Q: The target is the UPF0102 protein U2P91_02715 from Eubacteriales: MKTHNLKKGKAGEALAVTFLENINHRICQMNYKKPSGEIDLITQDGDTLVFVEVKYRKNLDYGYPREAVNRAKQKRIAKTALWYLKEKQLDDVSVRFDVIEIYYGLDGEQVINHFENAFSF

The starting binder is a nanobody, numbered sequentially along its chain: QVQLQESGGGLVQAGGSLRLSCAASGSLSSLRLVGWYRQAPGKQRELLASIFSDGDTDYADSVKDRFTISRDNAKNTVYLQINSLKPEDTAVYYCNSLGPANEDSSGLYWGQGTQVTVSS

Computed backbone of the complex, before any changes:
């Protein structure tokens, strides 16, 4: 199961990339890591730079609520975004924090949900 | 629109201290995430510290033992205490805030900077 989860993580990122490109995002960076944290995907949506968290929701257990990115994770993403912006010398940009949720439905169909501006500061 | 103003810079002898302030004007909304930066002549701007509205902080390793970021939410102001100053700390110091820009996005809001000059 641990090996399965690792492959799902990489597969989930690839699915998120395909999904975002299909809605005209340009991929700027994948798996950006700093001591402050990591960001799964960084994309450009028009004039907006988008920091994307990719979540793989476990299969359909009844009663499992959709879980928001917790506050500690949101802060790590935001701190890491500041480092990215400094590294790229992007002083005057619009930014957004999105979540891509991926799971398989009861019939095995792949479901991708995109939550724009899922959290803000 | 949020406008940021840095203050508290000046000329100081090595070993001295300064307290820099980053104050918001034109809005009463709290500063949710503020970063302090500096840029020495001919160098790239560097991130020194950041603070969230609830007081959670982050520091660059290069300054974590000499600099302290803090905030006073009642005054809508963020401070950077800079101690044990060295000539290499000479720079323009800037603050920024990540805050609302449009209904579905955030933007970076920068101050104009305050000069810190450390004499030997």
């Amino acid at each position: 199961m641990k090996t399965h989860n690792l492959k799902k993580g990489k597969a989930g990122e690839a699915l998120a990339v395909t999904f975002l490109e299909n809605i005209n995002h340009r991929i700027c960076q994948m798996n950006y890591k700093k001591p402050s944290g990591e960001i799964d995907l960084i994309t450009q949506d028009g004039d907006t730079l988008v920091f994307v968290e990719v979540k793989y929701r476990k299969n359909l257990d009844y009663g499992y609520p959709r879980e928001a990115v917790n506050r500690a994770k949101q802060k790590r993403i935001a701190k890491t975004a500041l480092w990215y912006l400094k590294e790229k010398q992007l002083d005057d940009v619009s930014v957004r924090f999105d979540v891509i949720e991926i799971y398989y439905g009861l019939d095995g169909e792949q479901v991708i949900n995109h939550f724009e501006n899922a959290f803000s500061f | 629109q949020v406008q940021l103003q840095e203050s508290g810079g000046g000329l100081v002898q090595a070993g001295g201290s300064l307290r820099l302030s980053c104050a918001a004007s034109g809005s009463l909304s709290s500063l949710r995430l503020v970063g302090w930066y500096r840029q020495a002549p001919g160098k790239q701007r560097e991130l020194l510290a950041s603070i969230f509205s609830d007081g959670d902080t982050d520091y660059a390793d290069s300054v974590k033992d000499r600099f302290t970021i803090s905030r006073d939410n009642a005054k809508n102001t963020v401070y950077l205490q800079i101690n044990s100053l060295k000539p290499e700390d000479t720079a323009v110091y800037y603050c920024n805030s990540l805050g609302p820009a449009n209904e579905d996005s955030s933007g970076l809001y920068w101050g104009q900077g305050t000069q810190v000059t450390v004499s030997s």

Where does it sit?

A: Its CDR2 faces a target helix carrying Lys75, Lys79 and Leu82, while CDR3 meets the strand bearing Val95 and Phe97. CDR1 reaches the target's Phe121, and framework Arg45 and Trp110 contact the target's Asp91. All structures and binding changes here are computed predictions, not experimental observations.

Q: What does the substitution S106T in CDR3 do?

A: The predicted effect is strongly negative. Thr106 keeps serine's backbone hydrogen bond to the target's Val95 and adds packing there, but the binder's Asp56 loses its salt bridge to Lys75. Branching next to the backbone may be awkward here. The starting design remains the current lead.

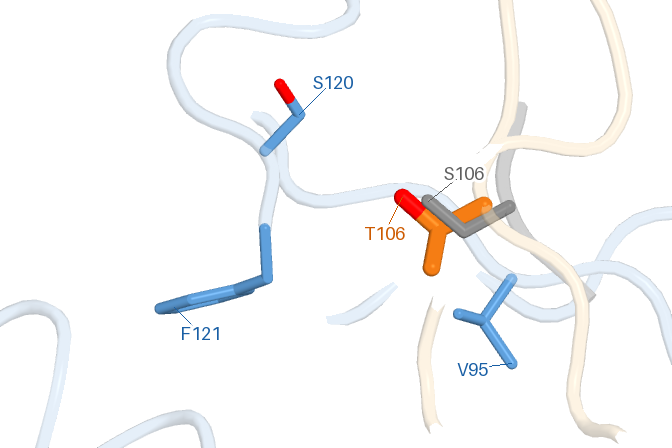
S106T near target Val95, Ser120 and Phe121, with the old side chain gray, the new one orange and target residues blue. Here and below, any dashes link polar atoms that lie close in one sampled model; the text counts only contacts that most of the models share.

Q: And L98V, also in CDR3?

A: This is expected to be a much weaker binder. Leu98 rests against the target's Val95 and Phe97, whereas the valine variant has no reliable placement. Valine is also hydrophobic, but perhaps too short for this patch.

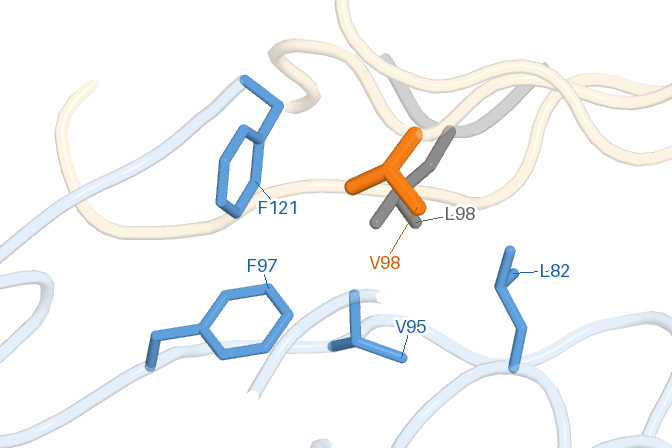
L98V with target Leu82, Val95, Phe97 and Phe121.

Q: How does T57Y+S106I fare?

A: The predicted effect is sharply negative. CDR2 position 57 only grazes the target's Lys79, before and after. Ile106 adds contact with Val95 and Phe97, yet the bridge from binder Asp56 to Lys75 disappears. Isoleucine branches like threonine, though this step cannot separate the two substitutions.

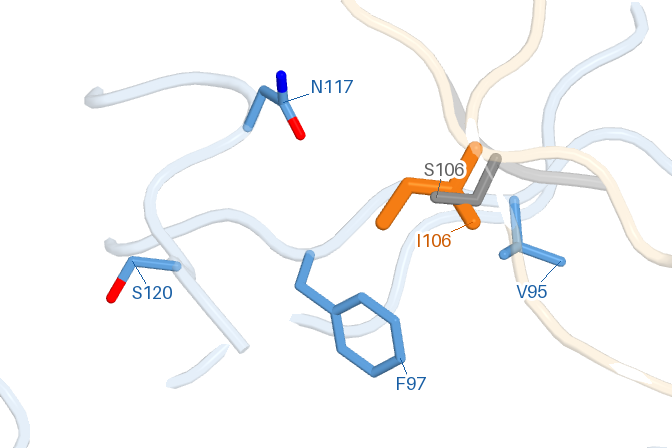
S106I with target Val95, Phe97 and Asn117.

Q: What about L98Y?

A: It is expected to be a weaker binder. Tyr98 retains the target's Val95 but trades Phe97 for Leu82, and the binder's Leu108 loses contact with Asp91. The rigid ring seems to fit less well than leucine.

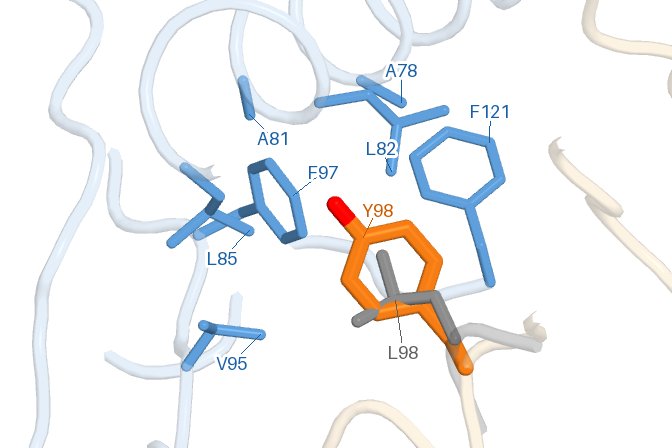
L98Y among target Leu82, Val95, Phe97 and Phe121.

Q: What happens with D54G+L98E?

A: The predicted effect is large and negative, with no trustworthy pose. The pair removes the CDR2 aspartate that bridges to the target's Lys75 and puts a charge where leucine met Val95 and Phe97. Either could be costly.

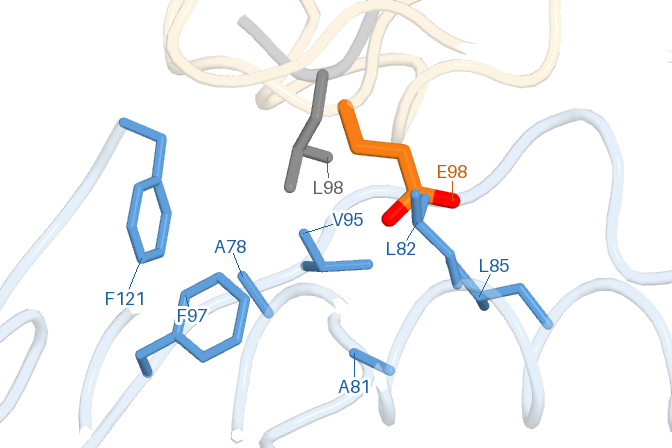
L98E laid onto the earlier design's pose, near target Leu82, Val95 and Phe97.

Q: And G107Y in CDR3?

A: That is expected to be a far weaker binder. Glycine only brushes the target's Val93, while tyrosine lies against Asp92, Val93 and Ser94. The binder's Leu108 gains a backbone hydrogen bond to Val93 and loses Asp91. These contacts don't explain the drop, but the loop may need glycine's flexibility.

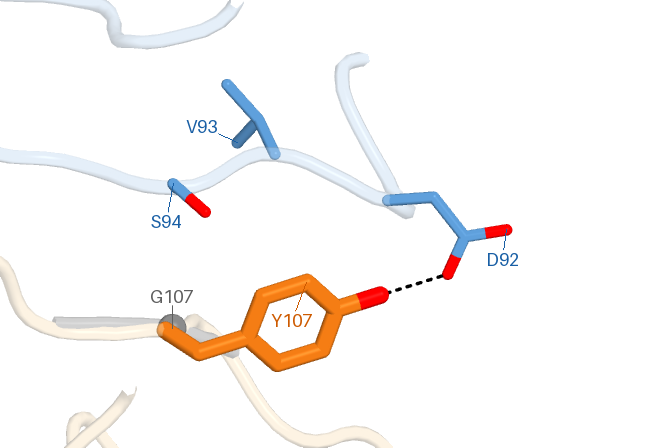
G107Y beside target Asp92, Val93 and Ser94.

Q: What does T57A do?

A: The predicted effect is neutral. Both side chains sit at the fringe of the target's Lys79, so threonine probably contributes little. The binder's Arg32 gains a hydrogen bond to the Phe121 backbone, but the current lead stays as it is.

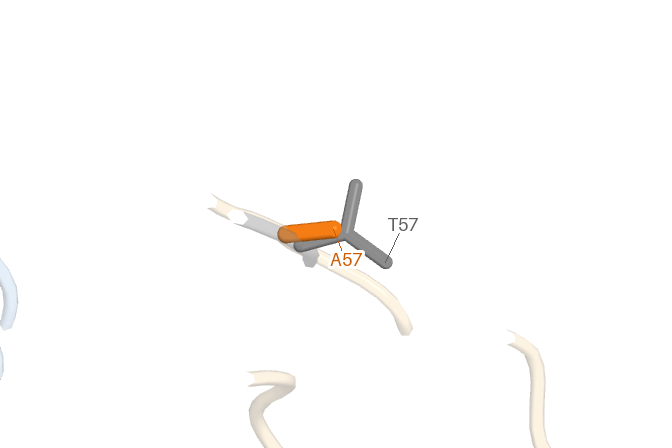
T57A, with no target residue close enough to draw.

Q: How about F52H in CDR2?

A: It is expected to be a weaker binder. Phe52 covers the target's Lys75, Ala78, Lys79 and Phe121. Histidine keeps only Lys75, although the binder's Leu33 picks up Lys79. A polar ring probably suits Phe121 and the lysines' hydrocarbon stems less well.

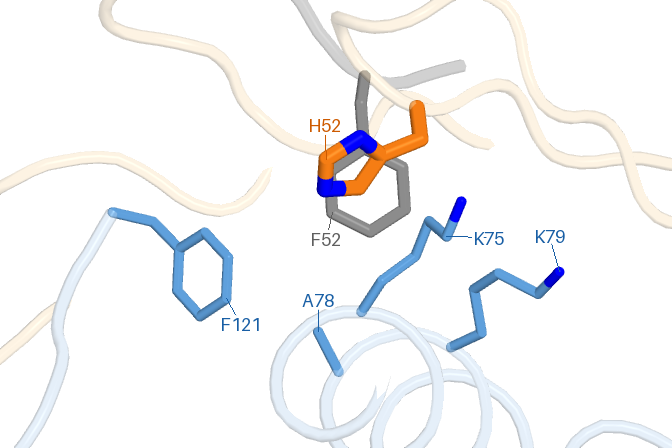
F52H with target Lys75, Ala78, Lys79 and Phe121.

Q: And L33I+L98E?

A: The predicted effect is strongly negative, and the complex cannot be modelled with confidence. In the current lead, CDR1's Leu33 contacts the target's Ala78 and Leu82, and Leu98 contacts Val95 and Phe97. Glu98 is a plausible culprit, as it appears in another poorly placed variant, but neither substitution is isolated.

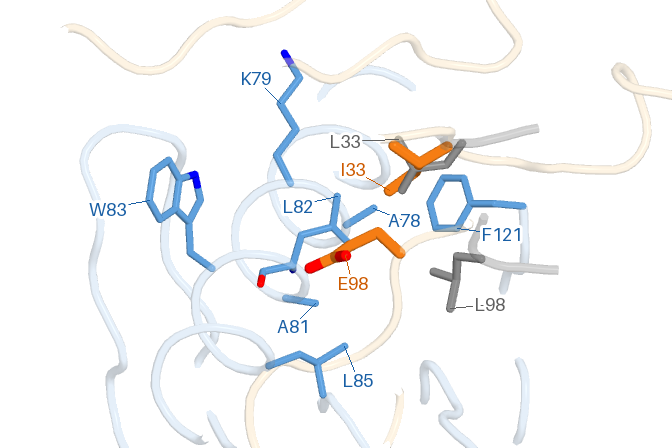
L33I+L98E laid onto the earlier design's pose, near target Ala78, Leu82 and Phe121.

Q: What comes of D56G+T57S in CDR2?

A: This is expected to be a weaker binder. Asp56 forms salt bridges with the target's Lys75 and Lys79, while glycine makes no lasting contact. Position 57 stays peripheral, and alanine there was neutral, so the lost charge is the likelier cause.

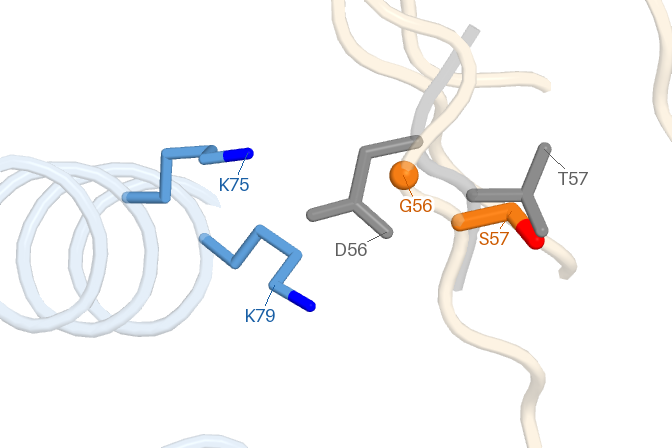
D56G+T57S near target Lys75 and Lys79.

Q: What does S106W do?

A: The predicted effect is positive, and this becomes the current lead. Trp106 preserves the backbone hydrogen bond to the target's Val95 and spreads its ring over Val95, Phe97 and Phe121. Unlike threonine and isoleucine, it reaches Phe121 and has no branch beside the backbone, which may explain the difference.

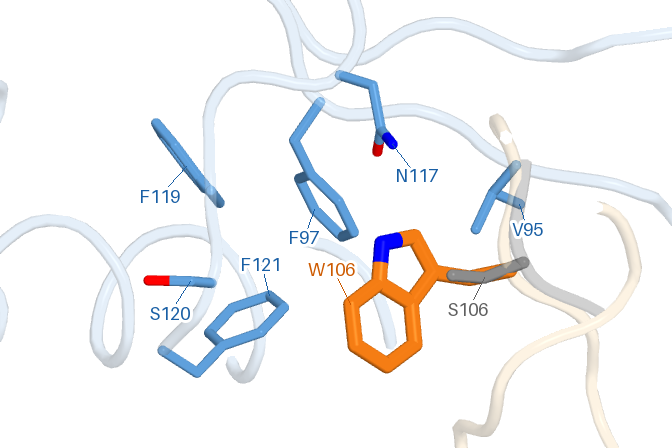
S106W with target Val95, Phe97 and Phe121.

Q: And S105Y, next door?

A: The predicted effect is negligible, so it is not kept. Serine's hydrogen bond to the target's Ser94 gives way to glancing contact with Thr48, Val95 and Asn117. The binder's Leu98 gains contact with Val95, while other contacts lapse, including Asp56's bridge to Lys79.

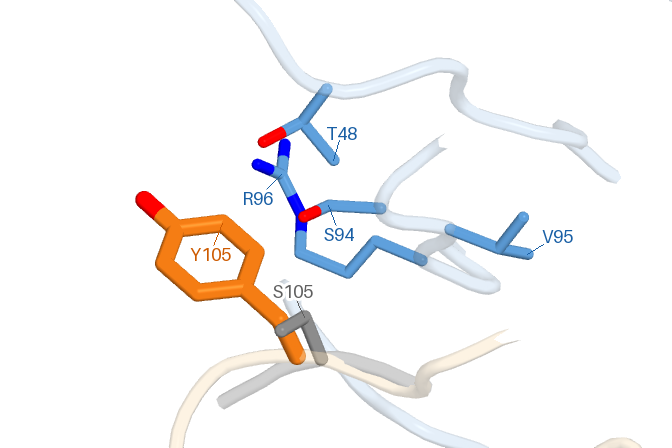
S105Y near target Thr48, Ser94, Val95 and Arg96.

Q: What about S50Y in CDR2?

A: It is expected to be a much weaker binder. Ser50 lies just within reach of the target's Lys79 and Leu82, and with tyrosine no dependable pose emerges. There may be no room for a ring against the helix.

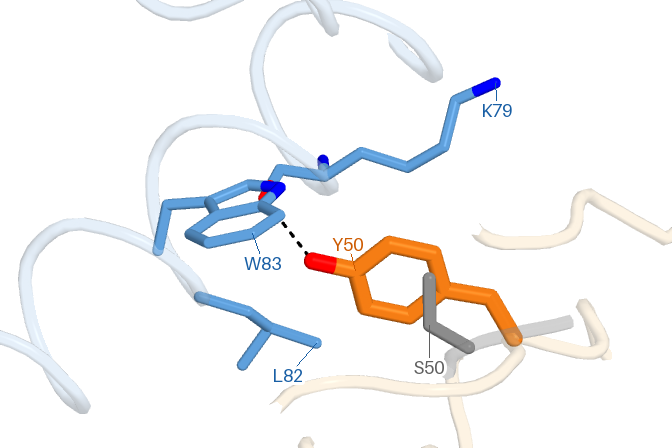
S50Y facing target Lys79, Leu82 and Trp83.

Q: How does D54S+S105D fare?

A: The predicted effect is heavily negative, and the binder's placement becomes uncertain. The pair replaces the residues that bond to the target's Lys75 and Ser94. Tyrosine shows that Ser105 is replaceable, which casts suspicion on losing Asp54, but the new charge at 105 could also be responsible.

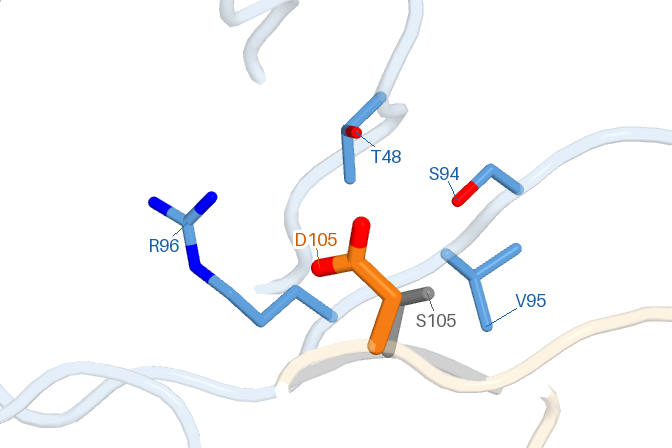
S105D near target Thr48, Ser94, Val95 and Arg96.

Q: And F52L+S105Y?

A: This is expected to be a stronger binder, and it becomes the current lead. Leu52 keeps phenylalanine's contacts with the target's Lys75, Lys79 and Phe121, and Tyr105 leans on Ser94 in place of the hydrogen bond. The binder's Leu98 gains Leu82 and Val95, while Gln44 loses Gln89 and Leu108 loses Leu85. Since S105Y alone was neutral, the benefit presumably comes from Leu52 or from the combination.

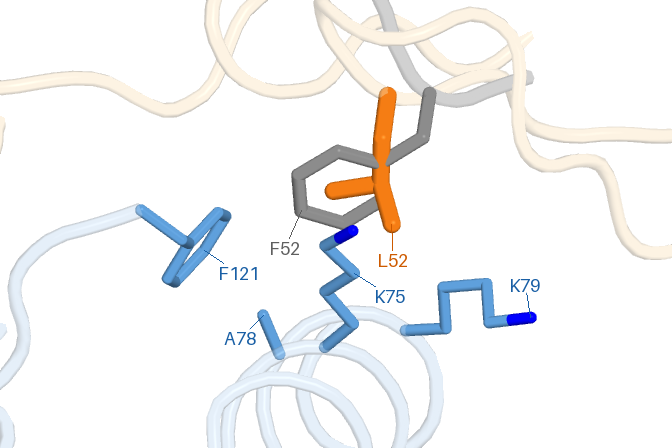
F52L with target Lys75, Ala78, Lys79 and Phe121.

Q: What does G99Q in CDR3 do?

A: The predicted effect is positive, so it joins the current lead. Neither glycine nor glutamine holds a persistent contact with the target. However, the binder's Arg32 and Leu33 now meet Phe121, and Leu108 meets Val93. Glutamine may act indirectly by shaping the loop.

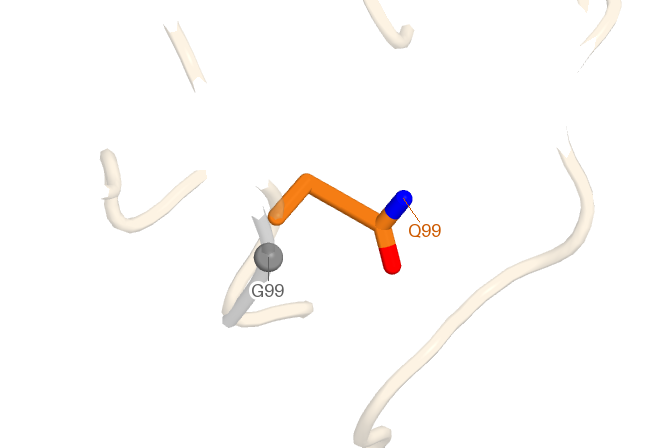
G99Q, with no target residue near enough to draw.

Q: How about R32Y in CDR1?

A: That is expected to be a weaker binder. Arg32 lies against the target's Phe121, whereas tyrosine hardly reaches it, and neighbouring Leu33 loses it too. Arginine's long, flexible side chain may follow that ring more easily.

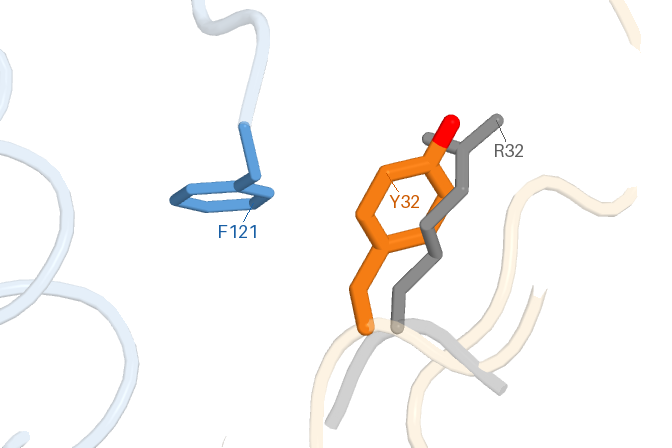
R32Y beside target Phe121.

Q: And L98S?

A: The predicted effect is strongly negative, with no convincing pose. Small, polar serine probably cannot replace leucine against the target's Val95 and Phe97.

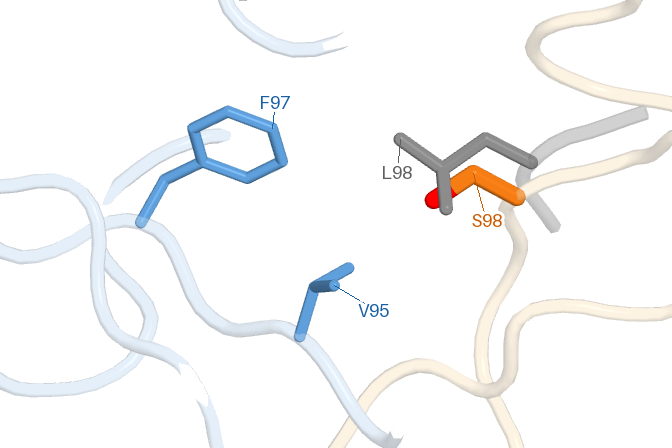
L98S near target Val95 and Phe97.

Q: Which design comes out best overall?

A: The one carrying F52L+G99Q+S105Y+S106W, which has a confidently modelled interface and is expected to be a much stronger binder than the start: QVQLQESGGGLVQAGGSLRLSCAASGSLSSLRLVGWYRQAPGKQRELLASILSDGDTDYADSVKDRFTISRDNAKNTVYLQINSLKPEDTAVYYCNSLQPANEDYWGLYWGQGTQVTVSS

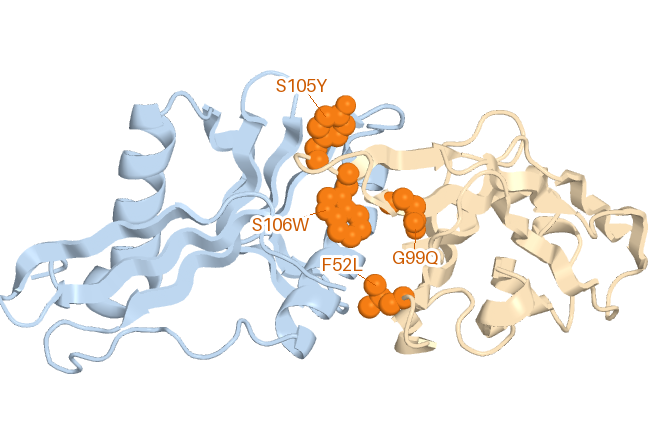
The final complex, with the target pale blue, the binder pale orange and side chains that differ from the start as orange spheres.

Q: What does this target want from a binder?

A: The predictions favor hydrophobic cover for the target's Val95, Phe97 and Phe121. On the binder, that means tryptophan at 106, with its backbone bonded to Val95, and leucine at 98, where shorter, polar and aromatic replacements all fare worse. Arg32 and Leu33 add to the cover of Phe121.

Along the helix, they favor a nonpolar residue such as leucine at binder position 52, with Asp54 and Asp56 pairing with the target's Lys75 and Lys79, though neither aspartate is changed alone. Framework Arg45 and Trp110 hold the target's Asp91 but are untested. Glutamine is favored at 99, apparently indirectly, while 57 tolerates alanine and 105 tyrosine.

They argue against tyrosine at binder positions 32, 50 and 107, histidine at 52, threonine and possibly isoleucine at 106, and removing the acids that face the lysines.